Nanobody mutations against RraB

The target was the ribonuclease E inhibitor RraB from Gracilimonas: MSRPKEIDAKVVEHIIRFGGDIDKEKPVDFFFYFPTEYAASQVEVKLLNLGFSTDLHYLDKNKKWSLSANKIMKISTDRIYELGLWFNKIAEEQGGEYDGWGAPI

The starting nanobody, numbered sequentially along its chain: EVQLVESGGGLVQTGDSLRLSCAASGSLSSNYAMAWFRQAPGKQRELVARVNNSGKALYADFAKVRFTISRDTAKQTVYLQMSSLRPEDTAVYYCAVFVKNRLYWGQGTQVTVSS

A model of the two together, with the target as the first chain:
């Protein structure tokens, strides 16, 4: 499932409107779900290669592996959109999904 | 501020073993991960292995069988035991620490594997 660019733009506008300085680096989180630990670990290696910290844990209720990636980075609509396209691709290659991103205001 | 010092690299022959170590100086928070990366000439730097805060290891596919990562939390030190070395393992090996959202790098230690 691809993530529309206008959704990311709205989240960036929210960060700016409520006191975010888009020119400063912020901690940003990206969220993934996978059917197996192996699938998640394949994406985890790629995320670590890009300098993200990662956390992986199993969600018993959902029977899915939850992977989060985080990094201090500048936030822009274009950067988030391009990462999202790539994140969708690498997640789908492993039978998982990229579920979006977040950053503090 | 964190500084990382790698050691244990050198010139060895195909089939040999080496153990790399890396000590982190400075105050680390209670939640950090340590890792080894490597970079061969003309190639992108790539993960070898990461050990997280709970001690669980993650390996790149090429490293799963021949390499073992471990840590000594008391000394803020990470080790990489490399076995059955091959010429394609020739690279500069870098220690890394992930502290929350920051990534710190060592200066690297050269490993050269001759045929």
């Amino acid at each position: 499932m691809s993530r529309p660019k206008e959704i990311d733009a709205k989240v960036v506008e929210h960060i700016i409107r409520f006191g975010g300085d888009i020119d400063k680096e912020k901690p940003v989180d990206f969220f993934f779900y996978f059917p197996t630990e192996y699938a998640a670990s394949q994406v985890e290696v790629k995320l670590l290669n890009l300098g993200f910290s990662t956390d992986l844990h199993y969600l018993d209720k959902n029977k899915k592996w939850s992977l989060s990636a985080n990094k201090i980075m500048k936030i822009s609509t274009d950067r988030i959109y391009e990462l999202g396209l790539w994140f969708n691709k690498i997640a789908e290659e492993q039978g998982g999904e990229y579920d979006g991103w977040g950053a503090p205001i | 501020e964190v500084q990382l010092v790698e050691s244990g690299g050198g010139l060895v022959q195909t089939g040999d073993s080496l153990r790399l170590s890396c000590a982190a100086s400075g105050s680390l928070s209670s939640n950090y991960a340590m890792a080894w990366f490597r970079q061969a000439p003309g190639k992108q730097r790539e993960l070898v292995a990461r050990v997280n805060n709970s001690g669980k290891a993650l390996y790149a596919d090429f490293a799963k069988v021949r390499f073992t990562i471990s840590r000594d939390t008391a000394k803020q030190t990470v080790y990489l035991q490399m076995s059955s070395l091959r010429p394609e393992d020739t690279a500069v090996y870098y220690c890394a620490v992930f502290v929350k959202n920051r990534l710190y790098w060592g200066q690297g230690t050269q490993v050269t594997v001759s045929s």

All structures and outcomes here were computed, and none was tested by experiment.

1. In the L58F, L103M variant, the binder's predicted hold on the target was far weaker. Binder L58, in CDR2, had rested against the target's helical S41, E44 and V45, and L103, in CDR3, against target G51. The variant had no reliable pose, so neither mutation could be singled out.

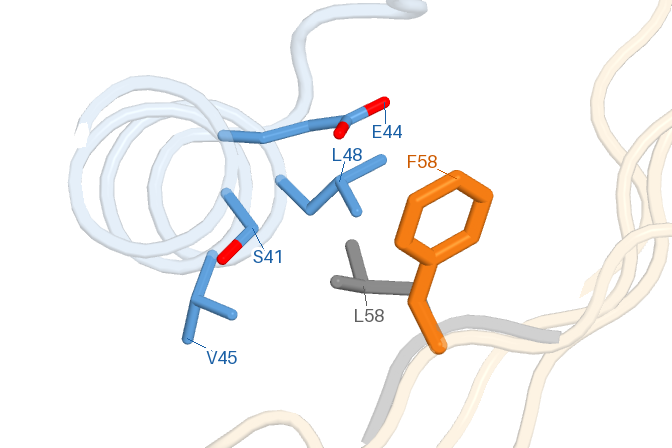
L58F overlaid on the earlier pose near target S41, E44, V45 and L48, with the old side chain gray, the new one orange and target residues blue. The close-ups each come from a single predicted structure, whose polar contacts are dashed; the text counts only contacts that most of the models share.

2. With Y59W and F98Y, the nanobody was predicted to bind much more loosely, and its placement became uncertain. Binder Y59, in CDR2, had only grazed target V45, while F98, in CDR3, had packed against target L48, F52 and S53. An added hydroxyl may have suited that largely nonpolar patch poorly, though the tryptophan could also have been responsible.

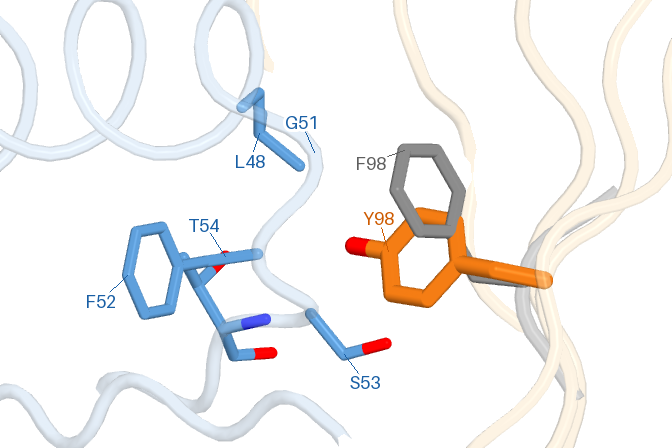
F98Y overlaid on the earlier pose near target L48, F52 and S53.

3. Next came Y59R with N101H, and predicted affinity fell sharply. Binder N101, in CDR3, had lain against target P27 and I72. No dependable pose emerged to show how the histidine ring or the new charge was accommodated.

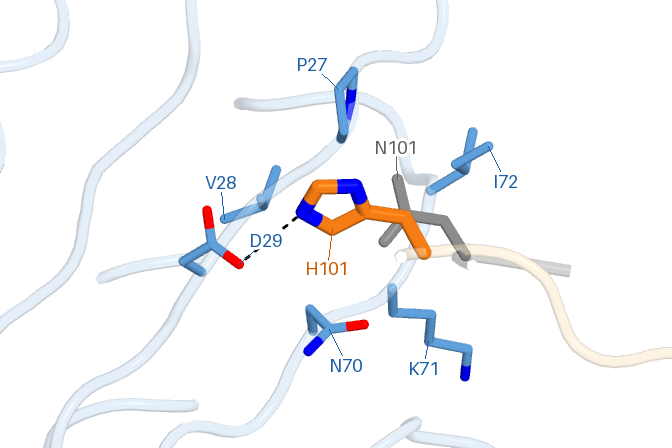
N101H near target P27, N70 and I72.

4. Predicted binding after Y59R, F98L and N101Q was worse than that of the starting design. R59 made no stable contact, and L98 kept only target L48. Q101 touched target P27 and N70 and hydrogen-bonded to D29, but left I72. Binder R50 also lost its contacts with target L48 and T54, so the new bond apparently did not cover the losses.

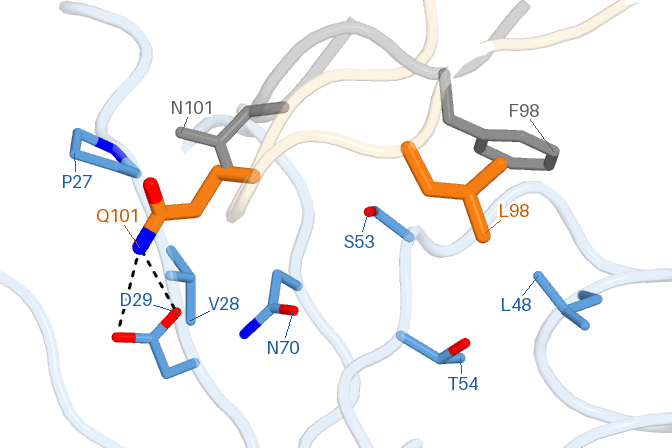
N101Q and F98L near target P27, D29, L48 and N70.

5. In the A33Q, N101P variant, the predicted hold was stronger. In CDR1, Q33 hydrogen-bonded to the backbone of target T54, where alanine had made no lasting contact. P101 stayed against target P27 and I72, and binder K100 gained a salt bridge to target D29 and contact with N70. Proline may have stiffened the loop usefully, though either mutation could have driven the gain. Despite R50 losing target L48 and T54, and F98 losing F52, this became the working design.

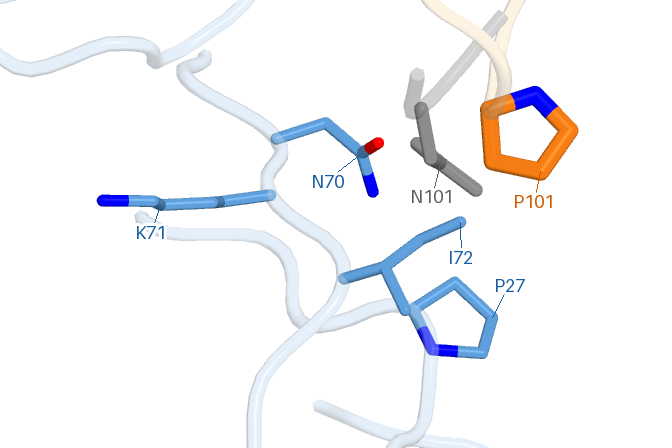
N101P near target P27, N70, K71 and I72.

6. With R50M and P101K, modelled binding was far looser, without a credible pose. Methionine could not replace the salt bridge from binder R50, in CDR2, to target E44, and lysine put a flexible, charged chain beside nonpolar P27 and I72. Either might have been costly.

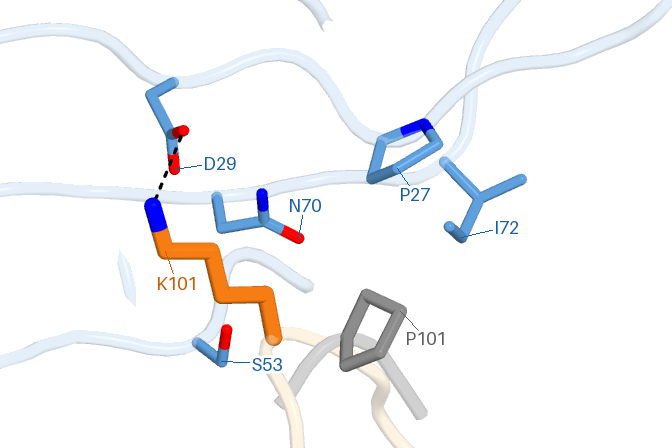
P101K near target P27, D29 and I72.

7. Combining Q33L, K100Q and P101M lowered predicted affinity greatly and left the pose unresolved. Together they removed the side chain bonding to target T54, the charge paired with D29 and the proline ring, so their separate costs were unknown.

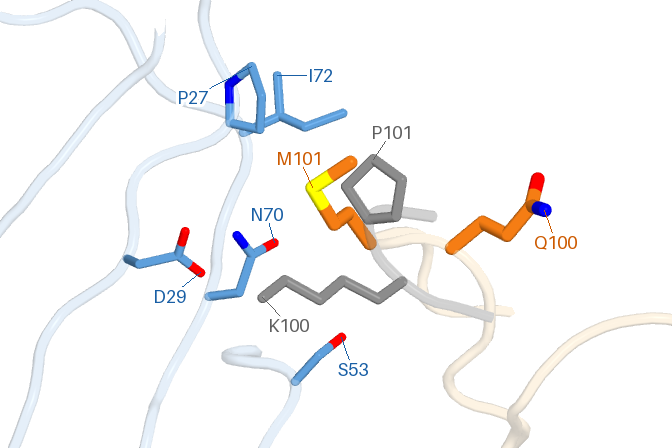
P101M and K100Q near target P27, D29, N70 and I72.

8. Computed binding after R50Q and L58Y was much worse than that of the working design, with no trustworthy pose. Both positions had faced the target helix. Glutamine lacked the charge to pair with E44, and tyrosine may have been awkward where leucine had fitted.

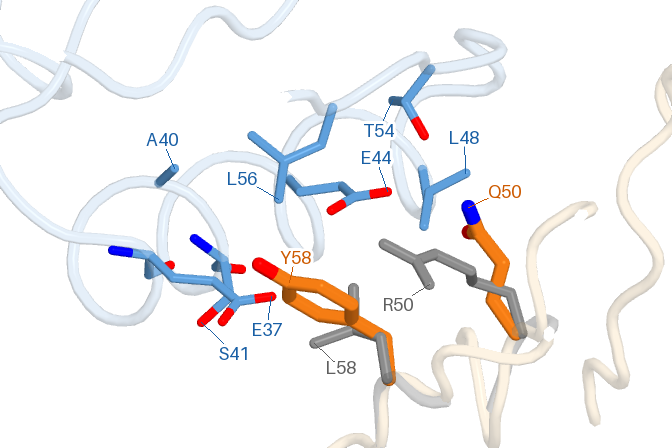
L58Y and R50Q overlaid on the earlier pose near target S41, E44 and L48.

9. In the P101T variant, the predicted hold was far weaker. This mutation alone was enough to unsettle the pose. Threonine is similar in size, which suggested that proline's backbone constraint or nonpolar ring mattered beside target P27 and I72.

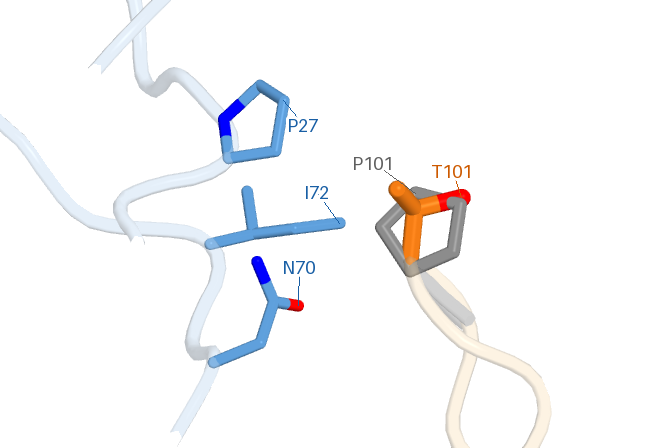
P101T overlaid on the earlier pose near target P27, N70 and I72.

10. With R50P, P101Y and L103N, the binder was expected to attach much more loosely and could not be placed with confidence. The E44 salt bridge and the proline at 101 were both given up, obscuring any effect at 103, which by then only brushed target G51.

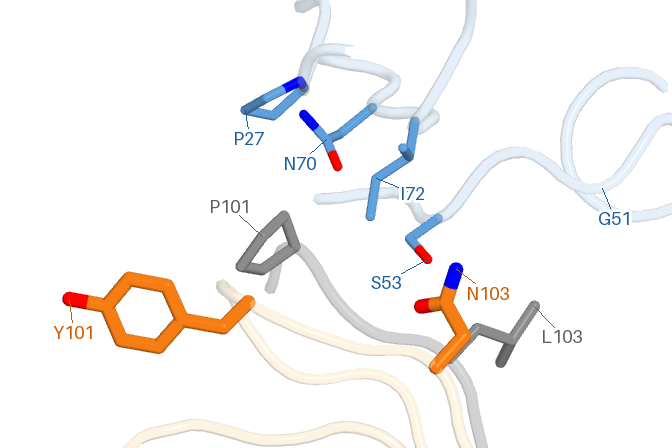
P101Y and L103N overlaid on the earlier pose near target P27, G51 and I72.

11. F98V on its own raised predicted affinity. Valine kept phenylalanine's contact with target S53, while binder P101 gained target N70 and K71, and L103 gained S53. The smaller, branched side chain may have let CDR3 settle closer to the target's strands. This became the working design.

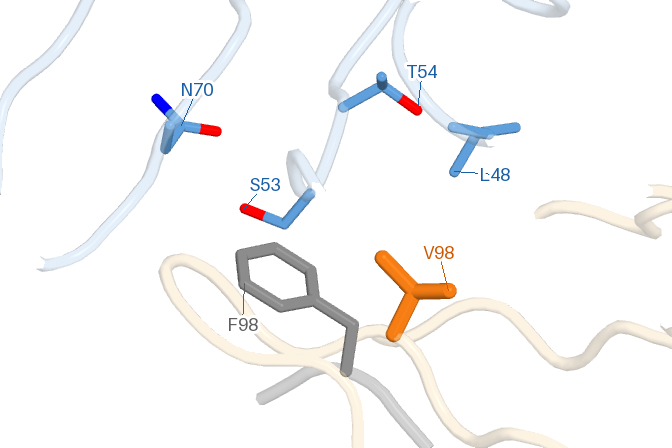
F98V near target L48, S53 and T54.

12. Predicted binding after P101R was far worse than that of the working design. Proline had nestled against target P27, N70, K71 and I72, whereas arginine yielded no reliable pose. The nearby acidic D29 was apparently not enough to make a positive charge useful here.

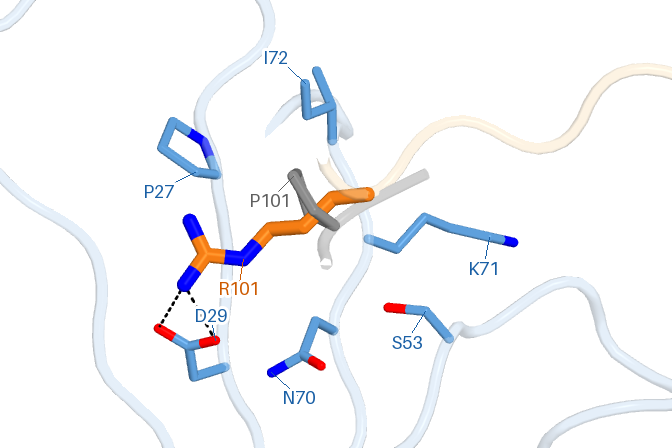
P101R near target P27, D29, N70, K71 and I72.

13. In the P101N variant, the modelled hold was again far weaker, and the pose uncertain. Asparagine had contacted target P27 and I72 in the starting design, so the preference for proline seemed to depend partly on the other mutations now present.

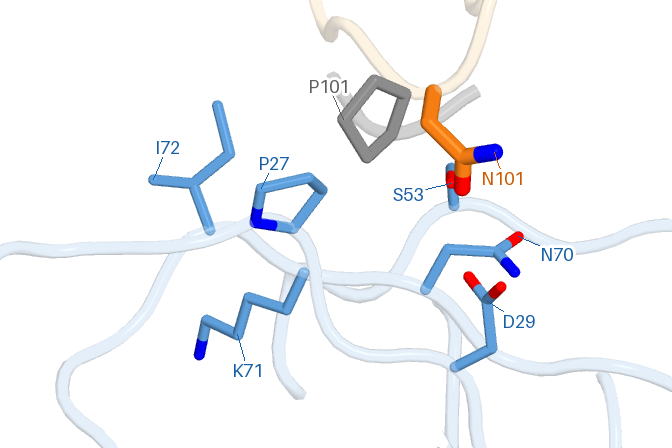
P101N overlaid on the earlier pose near target P27, N70, K71 and I72.

14. With K56S and L103P, the nanobody was predicted to bind about as well as the working design. In CDR2, S56 replaced a salt bridge to target E37 with a hydrogen bond, while P103 only skimmed target G51 and S53. Binder N31, V98 and V99 gained contacts with target D55, L48 and S53, respectively, but P101 lost N70 and K71, and R102 lost I72. These shifts seemed to cancel, and neither mutation was kept.

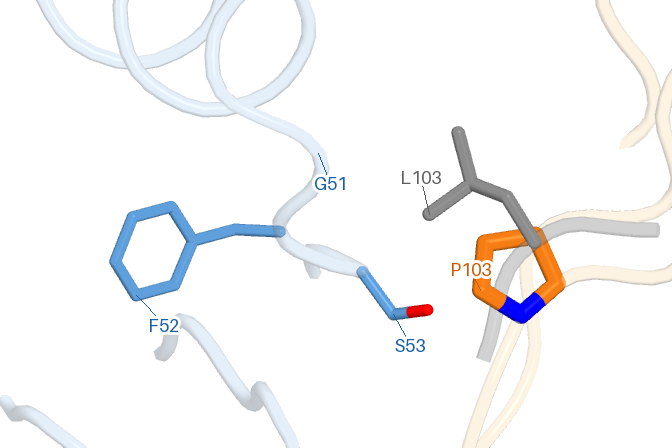
L103P near target G51, F52 and S53.

15. Combining R50Y, L58M and L103Y cut predicted affinity sharply, leaving no convincing pose. Tyrosine could not form the salt bridge to target E44, though replacing the leucines against the helix and S53 may also have contributed.

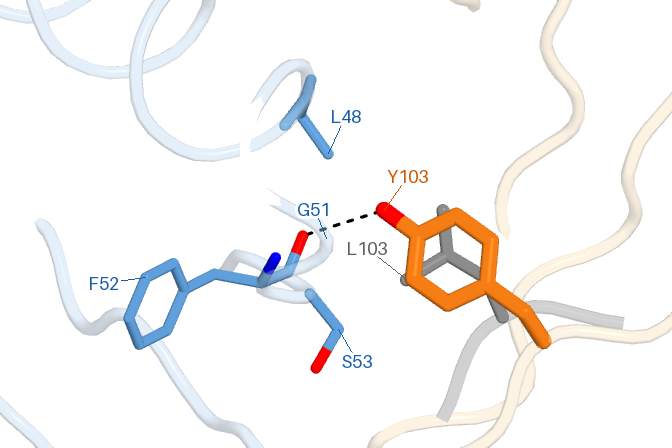
L103Y near target L48, G51, F52 and S53.

16. Expected binding after L58Q and K100H was much worse than that of the working design, again without a settled pose. Glutamine brought a polar group toward target V45, and histidine, mostly neutral, was probably a poor partner for D29.

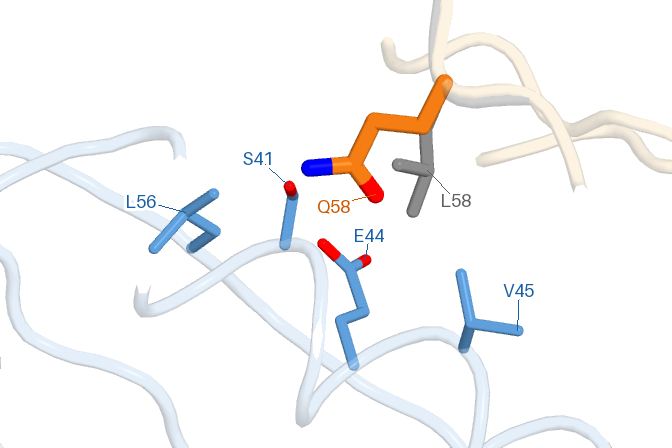
L58Q overlaid on the earlier pose near target S41, E44 and V45.

17. In the K56N, A57T, V99T variant, the predicted hold was stronger. N56 gave up the salt bridge to target E37, and neighbouring position 57 still made no steady contact. In CDR3, T99 gained a backbone hydrogen bond to target S53, and L103 picked up G51. However, P101 lost target N70 and K71, and Q33's bond to T54 dropped out in this comparison. The contacts did not clearly explain the gain or assign it to one mutation. All three were kept.

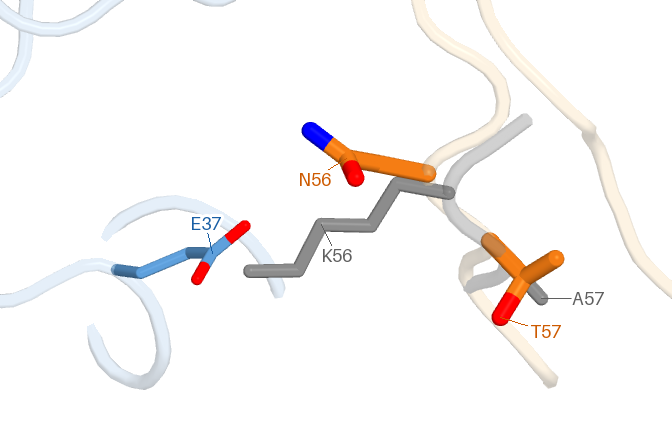
K56N and A57T near target E37.

The best design carried A33Q, K56N, A57T, F98V, V99T and N101P, and was predicted to bind far better than the start: EVQLVESGGGLVQTGDSLRLSCAASGSLSSNYQMAWFRQAPGKQRELVARVNNSGNTLYADFAKVRFTISRDTAKQTVYLQMSSLRPEDTAVYYCAVVTKPRLYWGQGTQVTVSS

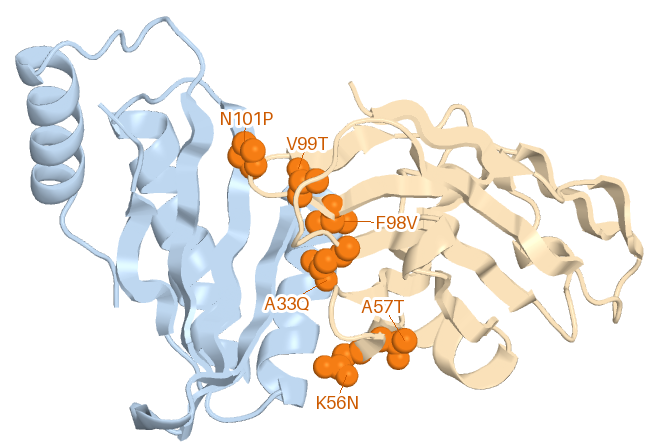
The final complex, with the target pale blue, the binder pale orange and side chains differing from the start as orange spheres.

The predictions favored a binder spanning the target's helix and adjacent strands. On the helix, binder framework residues F37 and L47 covered target L48, with L47 also touching V45 and making a backbone hydrogen bond to N49. Binder R50 supplied a positive charge for E44, and L58 a nonpolar surface for S41, E44 and V45. Every variant replacing R50 or L58 fared far worse, although none changed either alone.

Along the strands, the predictions favored a compact valine at binder 98 against target L48 and S53, a backbone hydrogen bond from T99 to S53, lysine at 100 for D29, and proline at 101 against P27 and I72. Binder R102 also leaned on I72, and L103 covered G51, F52 and S53. Q33's bond to the T54 backbone appeared in the confidently predicted final complex, though not in every comparison.

The salt bridge to target E37 appeared dispensable. The changes to avoid, on these predictions, were replacing P101 once it was in place and, less certainly, returning to an aromatic residue at 98, replacing L58, or removing the positive charges facing E44 and D29.